Antibody mutations against a DUF1272 domain-containing protein

The target is a DUF1272 domain-containing protein from Roseobacteraceae: MLTLHPNCEICDADLPPETDQARICTYECTYCASCAEAVLKGVCPNCGGNIVPRPIRPKGAWRSGTGLENHPASTTRRHNKYSVEDRKALSDKLKDRPAQDR

The starting antibody Fv, numbered sequentially along each chain, is: VH: QVQLVQSGAEVKKPGASVKVSCKASGYTLTRYFLNWVRQATGQGLEWMGGMHLNVGLTGYAQKFQGRVTMTTNTAISTAYMELSSLRSEDTAVYYCVRTKQSYGSGISSGWSDPWGQGTLVTVSS VL: QSVLTQPPSASGTPGQRVTISCSGSSSIFGKHAISWYQQLPGTAPKLLIYSDNKRASGVPDRFSGSKSGTSASLAIGGLQSEDEADYYCAAFEFSEKPVLVFGGGTRLTVL

The two are predicted to dock like this:
């Protein structure tokens, strides 16, 4: 199940579950739209993969056992461990390659 | 307790430089924006610049570009603002502030808390 | 030249409700929430309201914020003499670099 992480791993901005400004990689590392575009250039510093809009989990259970009321967002904050230089190096290497060719 | 504690008041002559320190406690300095704001007597708040170390960005207000430098010593959780070529118009109280962020649907939110206590810099002949 | 515009002054008597406006461009108000700060004489500013309408910890519920169109408002109900201060609205933007914008400030006098 997709884990809704509470913050951007780069700038520590809050990313509540209802935001359309959260972005994720294939391993669910979570970034704000500003960091994903301007800082990371569409390259996850952990895996090198592309970064896409995070789906929004509905508040209510439109089907039994679904929604935030049954599956709340995570409260565990996470922070990227790579230096500015390491992230830039990976972004510069991969940003101009289509995600399917990485 | 989250706190920003600044260096003491300074008296400078025109043409000199000043370097104000801002020590953070109760939070990780590198994880949030830190902004510098000044206020001349009887005047409003004026943003000078800001930085975010984990993002790797520093930005200066155009008015101060070329005269202001913002640096850090993360080992002692301290930020610095240096303003050069001082003029009498630079007489003001200088504040450091932490700025936090949250995102809504298409809307970004940023707010500044805490503020440092302020550092009076007086520039006089 | 202020990107956020506030009236320079406001006044009220104890017990009244007063509002302080903050207006700006649609580009700011369409993209950014407003925060509000109280500055008591001789002190640093203090956060009152963030994200347009959320009170900071320890702020009495007689302070409230709202935003509509290109205008934001700070409302102070049950006005008290301790509320005599300068009030600033602000917006923060981050894209490729940070920008923090303040309104010109409003001096509130309690008569």

All structures and binding outcomes here are computed estimates, and none has been measured.

1. Problem: What are aspartate in place of heavy-chain Tyr103 and serine in place of heavy-chain Gly104 likely to do to binding? Solution: Likely diminish it greatly. In CDR-H3, Tyr103 lies against target Ala13, Leu15, Gln21 and Cys32. Aspartate keeps the backbone hydrogen bond to target Asp14 but, of that patch, retains only Gln21, probably being too short and polar. Ser104 loses glycine's bond to target Thr19, though Asp103 gains one. The starting antibody remains the working design.

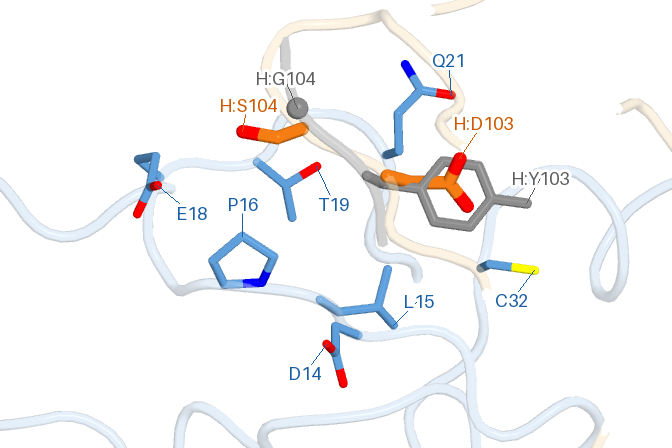
Heavy-chain Asp103 and Ser104 near target Asp14, Leu15, Thr19, Gln21 and Cys32, with old side chains gray, new ones orange and target residues blue. The close-ups each come from a single predicted structure, whose polar contacts are dashed; the discussion ignores those that don't recur across predictions.

2. Problem: What's the likely effect of glycine in place of heavy-chain Leu53 and threonine in place of heavy-chain Gly104? Solution: Likely no real change in binding. Position 53, in CDR-H2, only grazes target Val84 either way. Thr104 gives up the backbone hydrogen bond to target Thr19, which therefore seems dispensable. Neither mutation is kept.

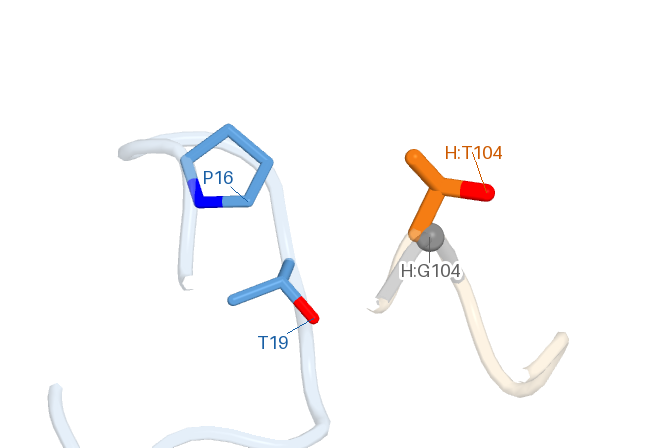
Threonine in place of heavy-chain Gly104, with target Pro16 and Thr19.

3. Problem: Would valine in place of heavy-chain Leu53 and serine in place of heavy-chain Asn54 be a gain or a loss for binding? Solution: Neither, by prediction. Valine skims target Val84 as leucine does, and Ser54 preserves the hydrogen bond to target Arg87, which uses the antibody's backbone. The working design stands.

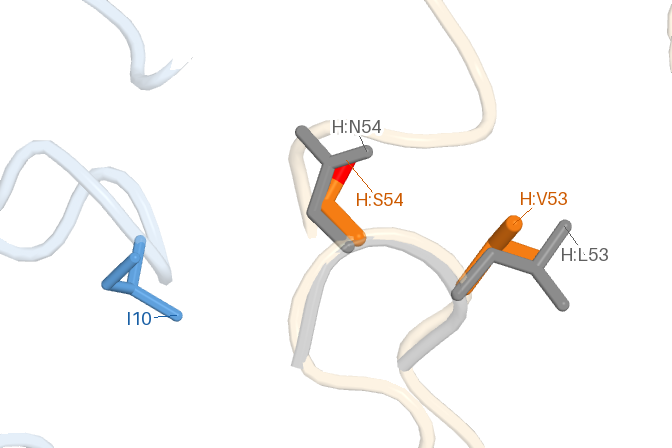
Heavy-chain Val53 and Ser54, with target Ile10.

4. Problem: Do threonine in place of heavy-chain Arg31 and arginine in place of heavy-chain Ser105 make this binder stickier? Solution: No, it is predicted to be about equally sticky. Thr31, in CDR-H1, keeps contact with target His79 and adds Asp12. Arg105 could complement target Glu18 and Asp20 in charge, but hardly reaches them. Both are dropped.

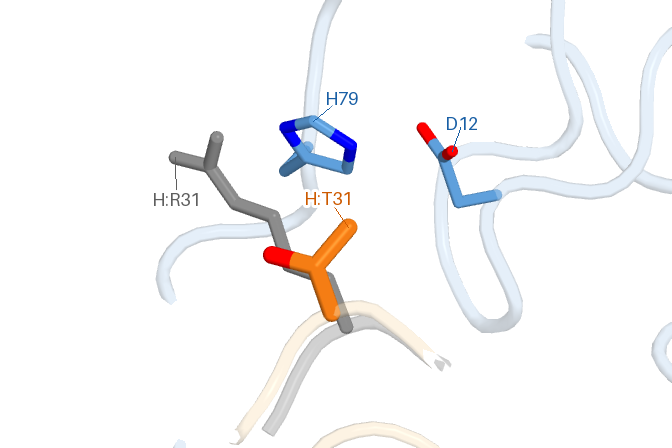
Threonine in place of heavy-chain Arg31, with target Asp12 and His79.

5. Problem: Would a variant with aspartate in place of heavy-chain Tyr103 and threonine in place of heavy-chain Gly104 be a stronger or weaker candidate for binding? Solution: Much weaker, the prediction suggests. Asp103 again abandons target Ala13, Leu15 and Cys32. Since Thr104 is tolerated in step 2, the likely cause is swapping an aromatic ring for an acid beside this largely nonpolar patch. Neither is kept.

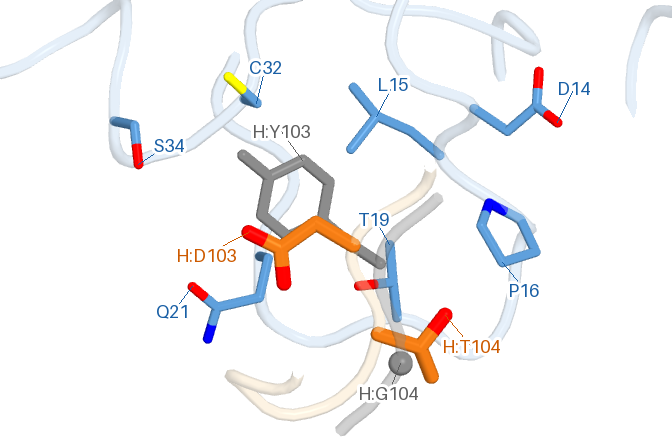
Heavy-chain Asp103 and Thr104, with target Asp14, Leu15, Thr19, Gln21 and Cys32.

6. Problem: What are alanine in place of heavy-chain Val55 and lysine in place of light-chain Ser95 likely to do to binding? Solution: Likely enhance it. Alanine loses valine's packing against target Ile10 and Cys11 and its backbone bond to Arg87, while heavy-chain Leu57 comes to rest on target Val39. A smaller residue may let CDR-H2 settle differently. Lys95, in CDR-L3, only brushes target Ser34 and Ala38, but the two effects cannot be separated. Both join the working design.

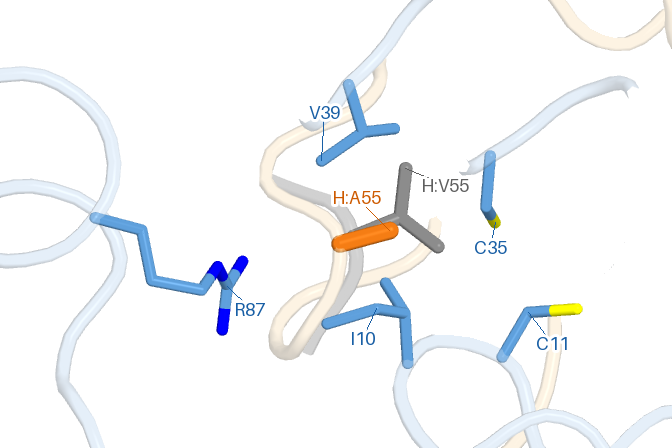
Alanine in place of heavy-chain Val55, with target Ile10, Cys11, Val39 and Arg87.

7. Problem: What's the likely effect of arginine in place of heavy-chain Asn54 and aspartate in place of light-chain Glu96? Solution: Likely a loss in binding. In the working design, Asn54 hydrogen-bonds to the backbone of target Ile10. Arginine merely leans on Ile10 and bonds to the backbone of target Asn80, perhaps bringing positive charge uncomfortably near target Arg87. Position 96 stays marginal beside target Ala38. Both are discarded.

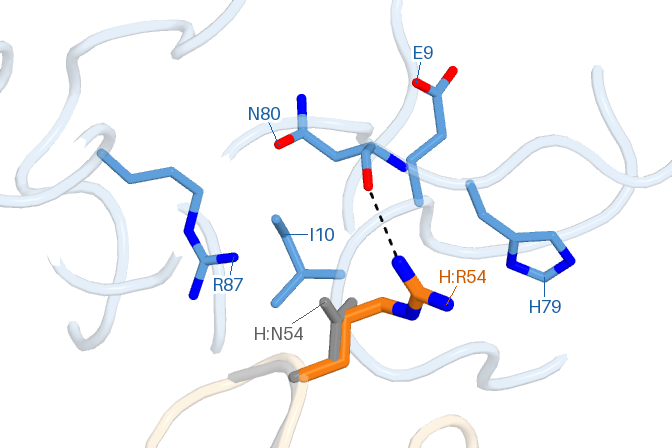
Arginine in place of heavy-chain Asn54, with target Ile10, Asn80 and Arg87.

8. Problem: Would arginine in place of heavy-chain His52 and phenylalanine in place of heavy-chain Tyr103 be a gain or a loss for binding? Solution: A large predicted loss. His52 nestles against target Cys11 and hydrogen-bonds to its backbone, whereas the longer arginine bonds to target Ser34. Light-chain Phe94 loses its hold on Ser34, and heavy-chain Leu57 leaves target Val39. Phe103 retains tyrosine's contacts, making Arg52 the likelier cause. Neither is kept.

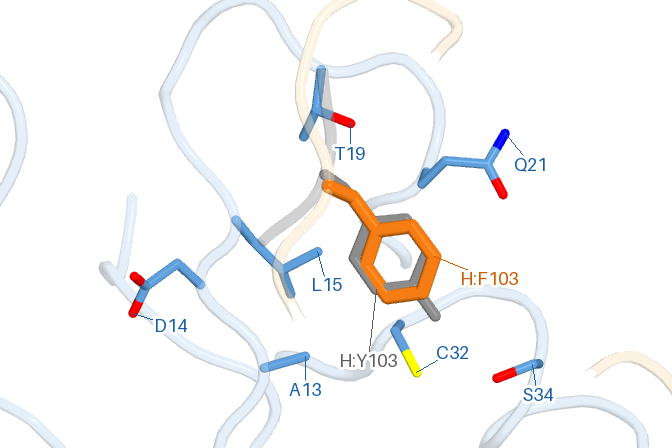
Phenylalanine in place of heavy-chain Tyr103, with target Ala13, Leu15, Gln21 and Cys32.

9. Problem: Do isoleucine in place of heavy-chain His52 and methionine in place of heavy-chain Leu57 make this binder stickier? Solution: No, less sticky in the model. Isoleucine still touches target Cys11, but its hydrocarbon side chain cannot form a hydrogen bond. Met57 keeps target Val39 and adds Ala38, so the missing bond is the more plausible explanation. The working design stands.

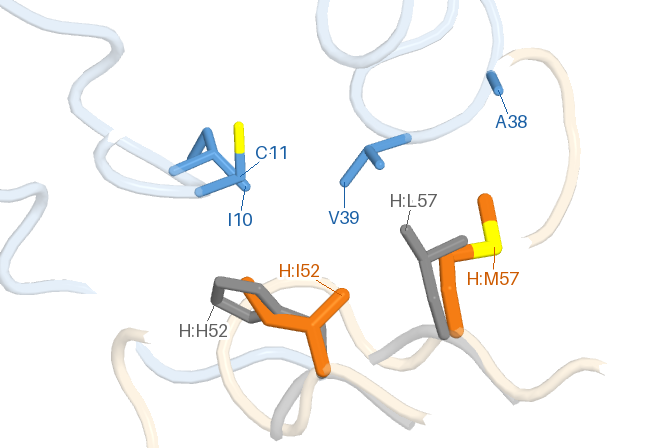
Heavy-chain Ile52 and Met57, with target Cys11, Ala38 and Val39.

10. Problem: Would a variant with phenylalanine in place of heavy-chain Asn54 and alanine in place of heavy-chain Gly56 be a stronger or weaker candidate for binding? Solution: Neither; it is computed to be equivalent. The ring lies against target Ile10 and Asn80, possibly offsetting asparagine's lost hydrogen bond. Ala56, like glycine, scarcely meets target Val84 and Arg87. Neither is carried forward.

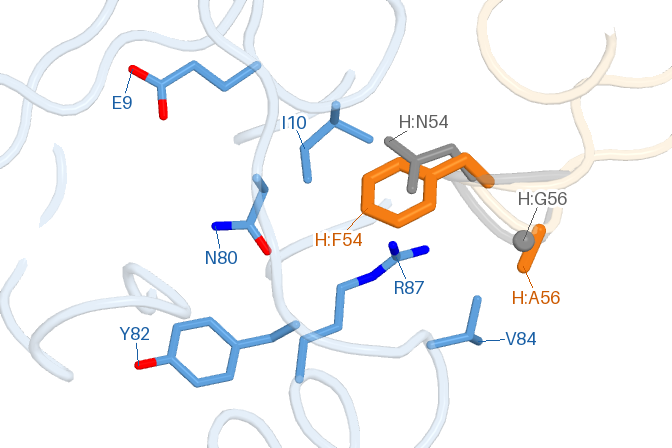
Heavy-chain Phe54 and Ala56, with target Ile10, Asn80, Val84 and Arg87.

11. Problem: What are tryptophan in place of heavy-chain Leu57 and aspartate in place of heavy-chain Ser102 likely to do to binding? Solution: Likely diminish it sharply. Bulky tryptophan loses target Val39 and finds no lasting partner. Asp102 touches target Asp14 as serine does, but now sets negative charge against negative charge. Light-chain Phe94 also leaves target Cys35. Either mutation could be costly, and both are dropped.

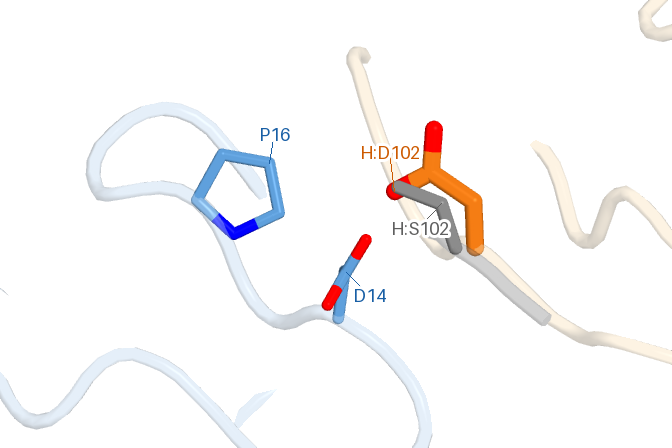
Aspartate in place of heavy-chain Ser102, with target Asp14 and Pro16.

12. Problem: What's the likely effect of serine in place of heavy-chain Tyr32 and proline in place of heavy-chain Leu53? Solution: Likely a gain in binding. The contacts don't explain it: Ser32 forfeits tyrosine's hydrogen bond to target Asp12, and Pro53 only grazes target Val84, as leucine does. Proline may steady CDR-H2, but neither mutation is tested alone. Both enter the working design.

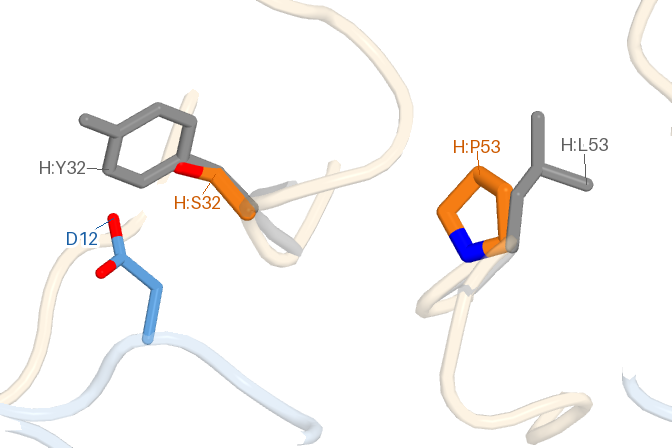
Heavy-chain Ser32 and Pro53, with target Asp12.

13. Problem: Would serine in place of heavy-chain Arg31 and glutamine in place of light-chain Phe94 be a gain or a loss for binding? Solution: A loss, as modelled. Gln94 keeps the backbone bond to target Ser34 but lacks the ring's packing against Ser34 and Cys35. Little Ser31 retains only faint contact with target His79. Both reduce packing, so either may contribute, and neither is kept.

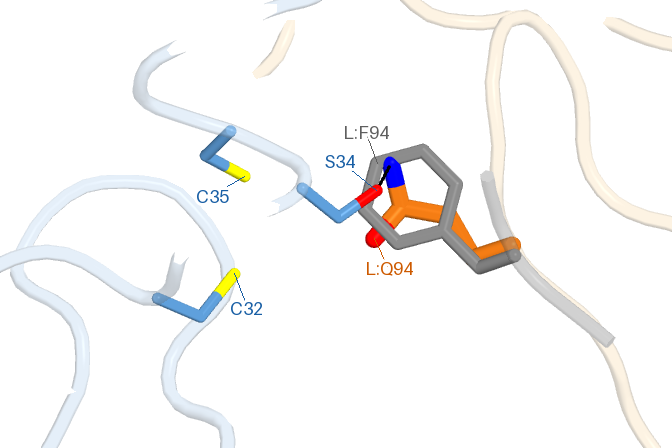
Glutamine in place of light-chain Phe94, with target Cys32, Ser34 and Cys35.

14. Problem: Do prolines in place of heavy-chain Ser102 and Ser105 make this binder stickier? Solution: No, it is expected to be less sticky. Pro102 still meets target Asp14, and Pro105 settles against target Glu18. However, heavy-chain Gln101 loses both target Ala13 and its backbone bond to Asp14, while heavy-chain Asn54 loses its bond to target Ile10. Proline restricts the backbone and may distort CDR-H3. Both are discarded.

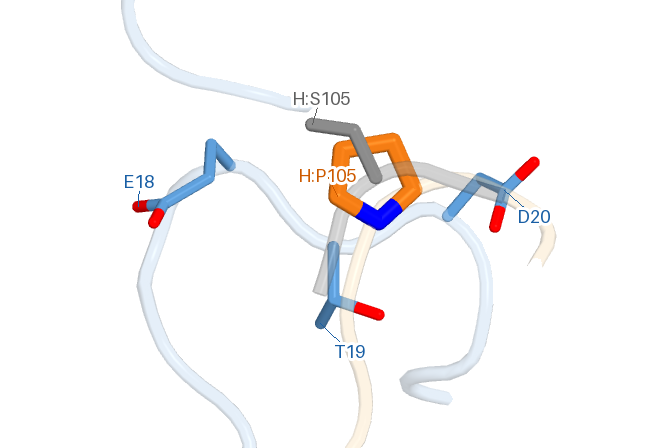
Proline in place of heavy-chain Ser105, with target Glu18, Thr19 and Asp20.

15. Problem: Would a variant with valine in place of heavy-chain Asn54 and phenylalanine in place of heavy-chain Tyr103 be a stronger or weaker candidate for binding? Solution: Weaker, by prediction. Valine touches target Ile10 without asparagine's hydrogen bond or Phe54's reach to target Asn80. Phe103 preserves the ring contacts and takes over heavy-chain Gly104's bond to target Thr19, though its missing hydroxyl could still matter. The working design stands.

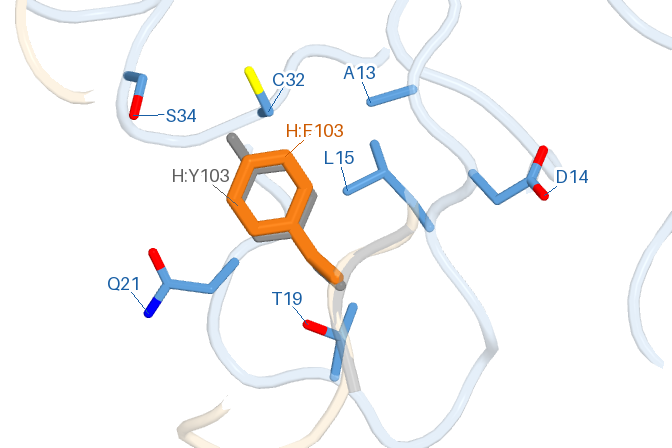
Phenylalanine in place of heavy-chain Tyr103, with target Ala13, Leu15, Thr19, Gln21 and Cys32.

16. Problem: What are tyrosines in place of heavy-chain Pro53 and Ser105 likely to do to binding? Solution: Likely nothing. Tyr53 remains peripheral to target Val84. Tyr105 reaches target Asp20 and Ile56, and new backbone bonds form to target Arg87 and Thr19. Heavy-chain Asn54 and Ser102 lose their links to target Ile10 and Asp14, respectively, so gains and losses may cancel. Neither mutation is kept.

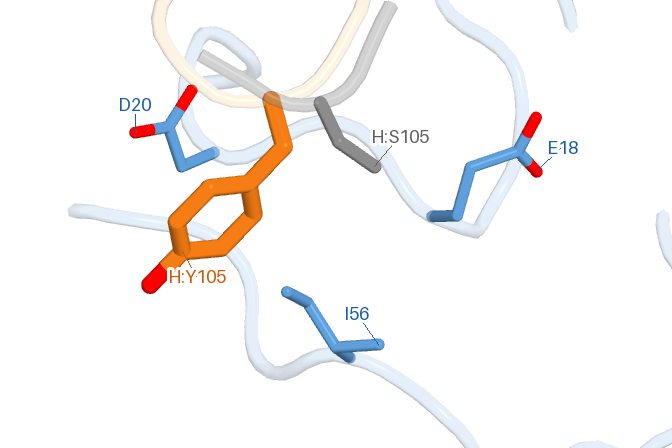
Tyrosine in place of heavy-chain Ser105, with target Glu18, Asp20 and Ile56.

17. Problem: What's the likely effect of methionine in place of heavy-chain Phe33 and tyrosine in place of heavy-chain His52? Solution: Likely a large loss in binding. Tyr52 touches target Cys11 but, like arginine and isoleucine, misses histidine's hydrogen bond to its backbone. Met33 loses phenylalanine's light contact with Cys11 and may add to the cost. Both are dropped.

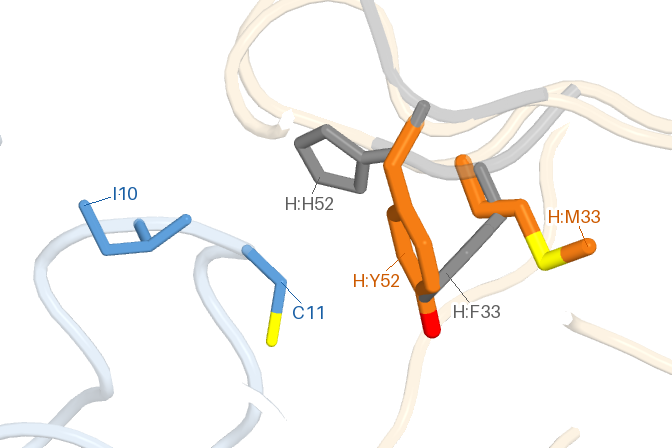
Heavy-chain Met33 and Tyr52, with target Ile10 and Cys11.

The best design overall emerges from step 12, with heavy-chain Ser32, Pro53 and Ala55 and light-chain Lys95. It is predicted to bind far better than the starting antibody, through a confidently modelled interface.

Its sequence is: VH: QVQLVQSGAEVKKPGASVKVSCKASGYTLTRSFLNWVRQATGQGLEWMGGMHPNAGLTGYAQKFQGRVTMTTNTAISTAYMELSSLRSEDTAVYYCVRTKQSYGSGISSGWSDPWGQGTLVTVSS VL: QSVLTQPPSASGTPGQRVTISCSGSSSIFGKHAISWYQQLPGTAPKLLIYSDNKRASGVPDRFSGSKSGTSASLAIGGLQSEDEADYYCAAFEFKEKPVLVFGGGTRLTVL

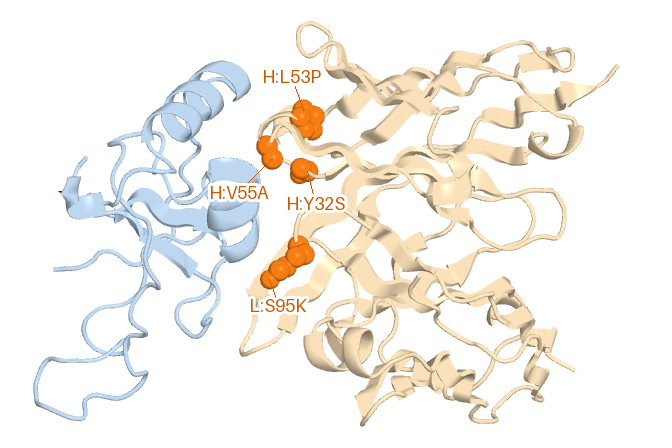
The final complex, with the target pale blue, the antibody pale orange and side chains that differ from the start as orange spheres.

What does this target want from a binder? The predictions favor an aromatic ring at heavy-chain 103, preferably tyrosine, covering target Ala13, Leu15, Gln21 and Cys32, with backbone bonds from heavy-chain 101 and 103 to target Asp14. They favor histidine at heavy-chain 52, bonded to the backbone of target Cys11. Support appears to come from heavy-chain Asn54 at target Ile10 and Arg87, a medium-sized nonpolar residue at heavy-chain 57 against target Val39, and light-chain Phe94 against target Ser34 and Cys35.

The modelled gains come in pairs: heavy-chain Ala55 with light-chain Lys95, and heavy-chain Ser32 with Pro53. Heavy-chain 53 accepts varied side chains, and 105 tolerates arginine or tyrosine. Although the mutations are all judged in pairs, the predictions argue against replacing heavy-chain His52, putting aspartate at heavy-chain 102 or 103, forcing tryptophan into heavy-chain 57, or placing prolines at both heavy-chain 102 and 105.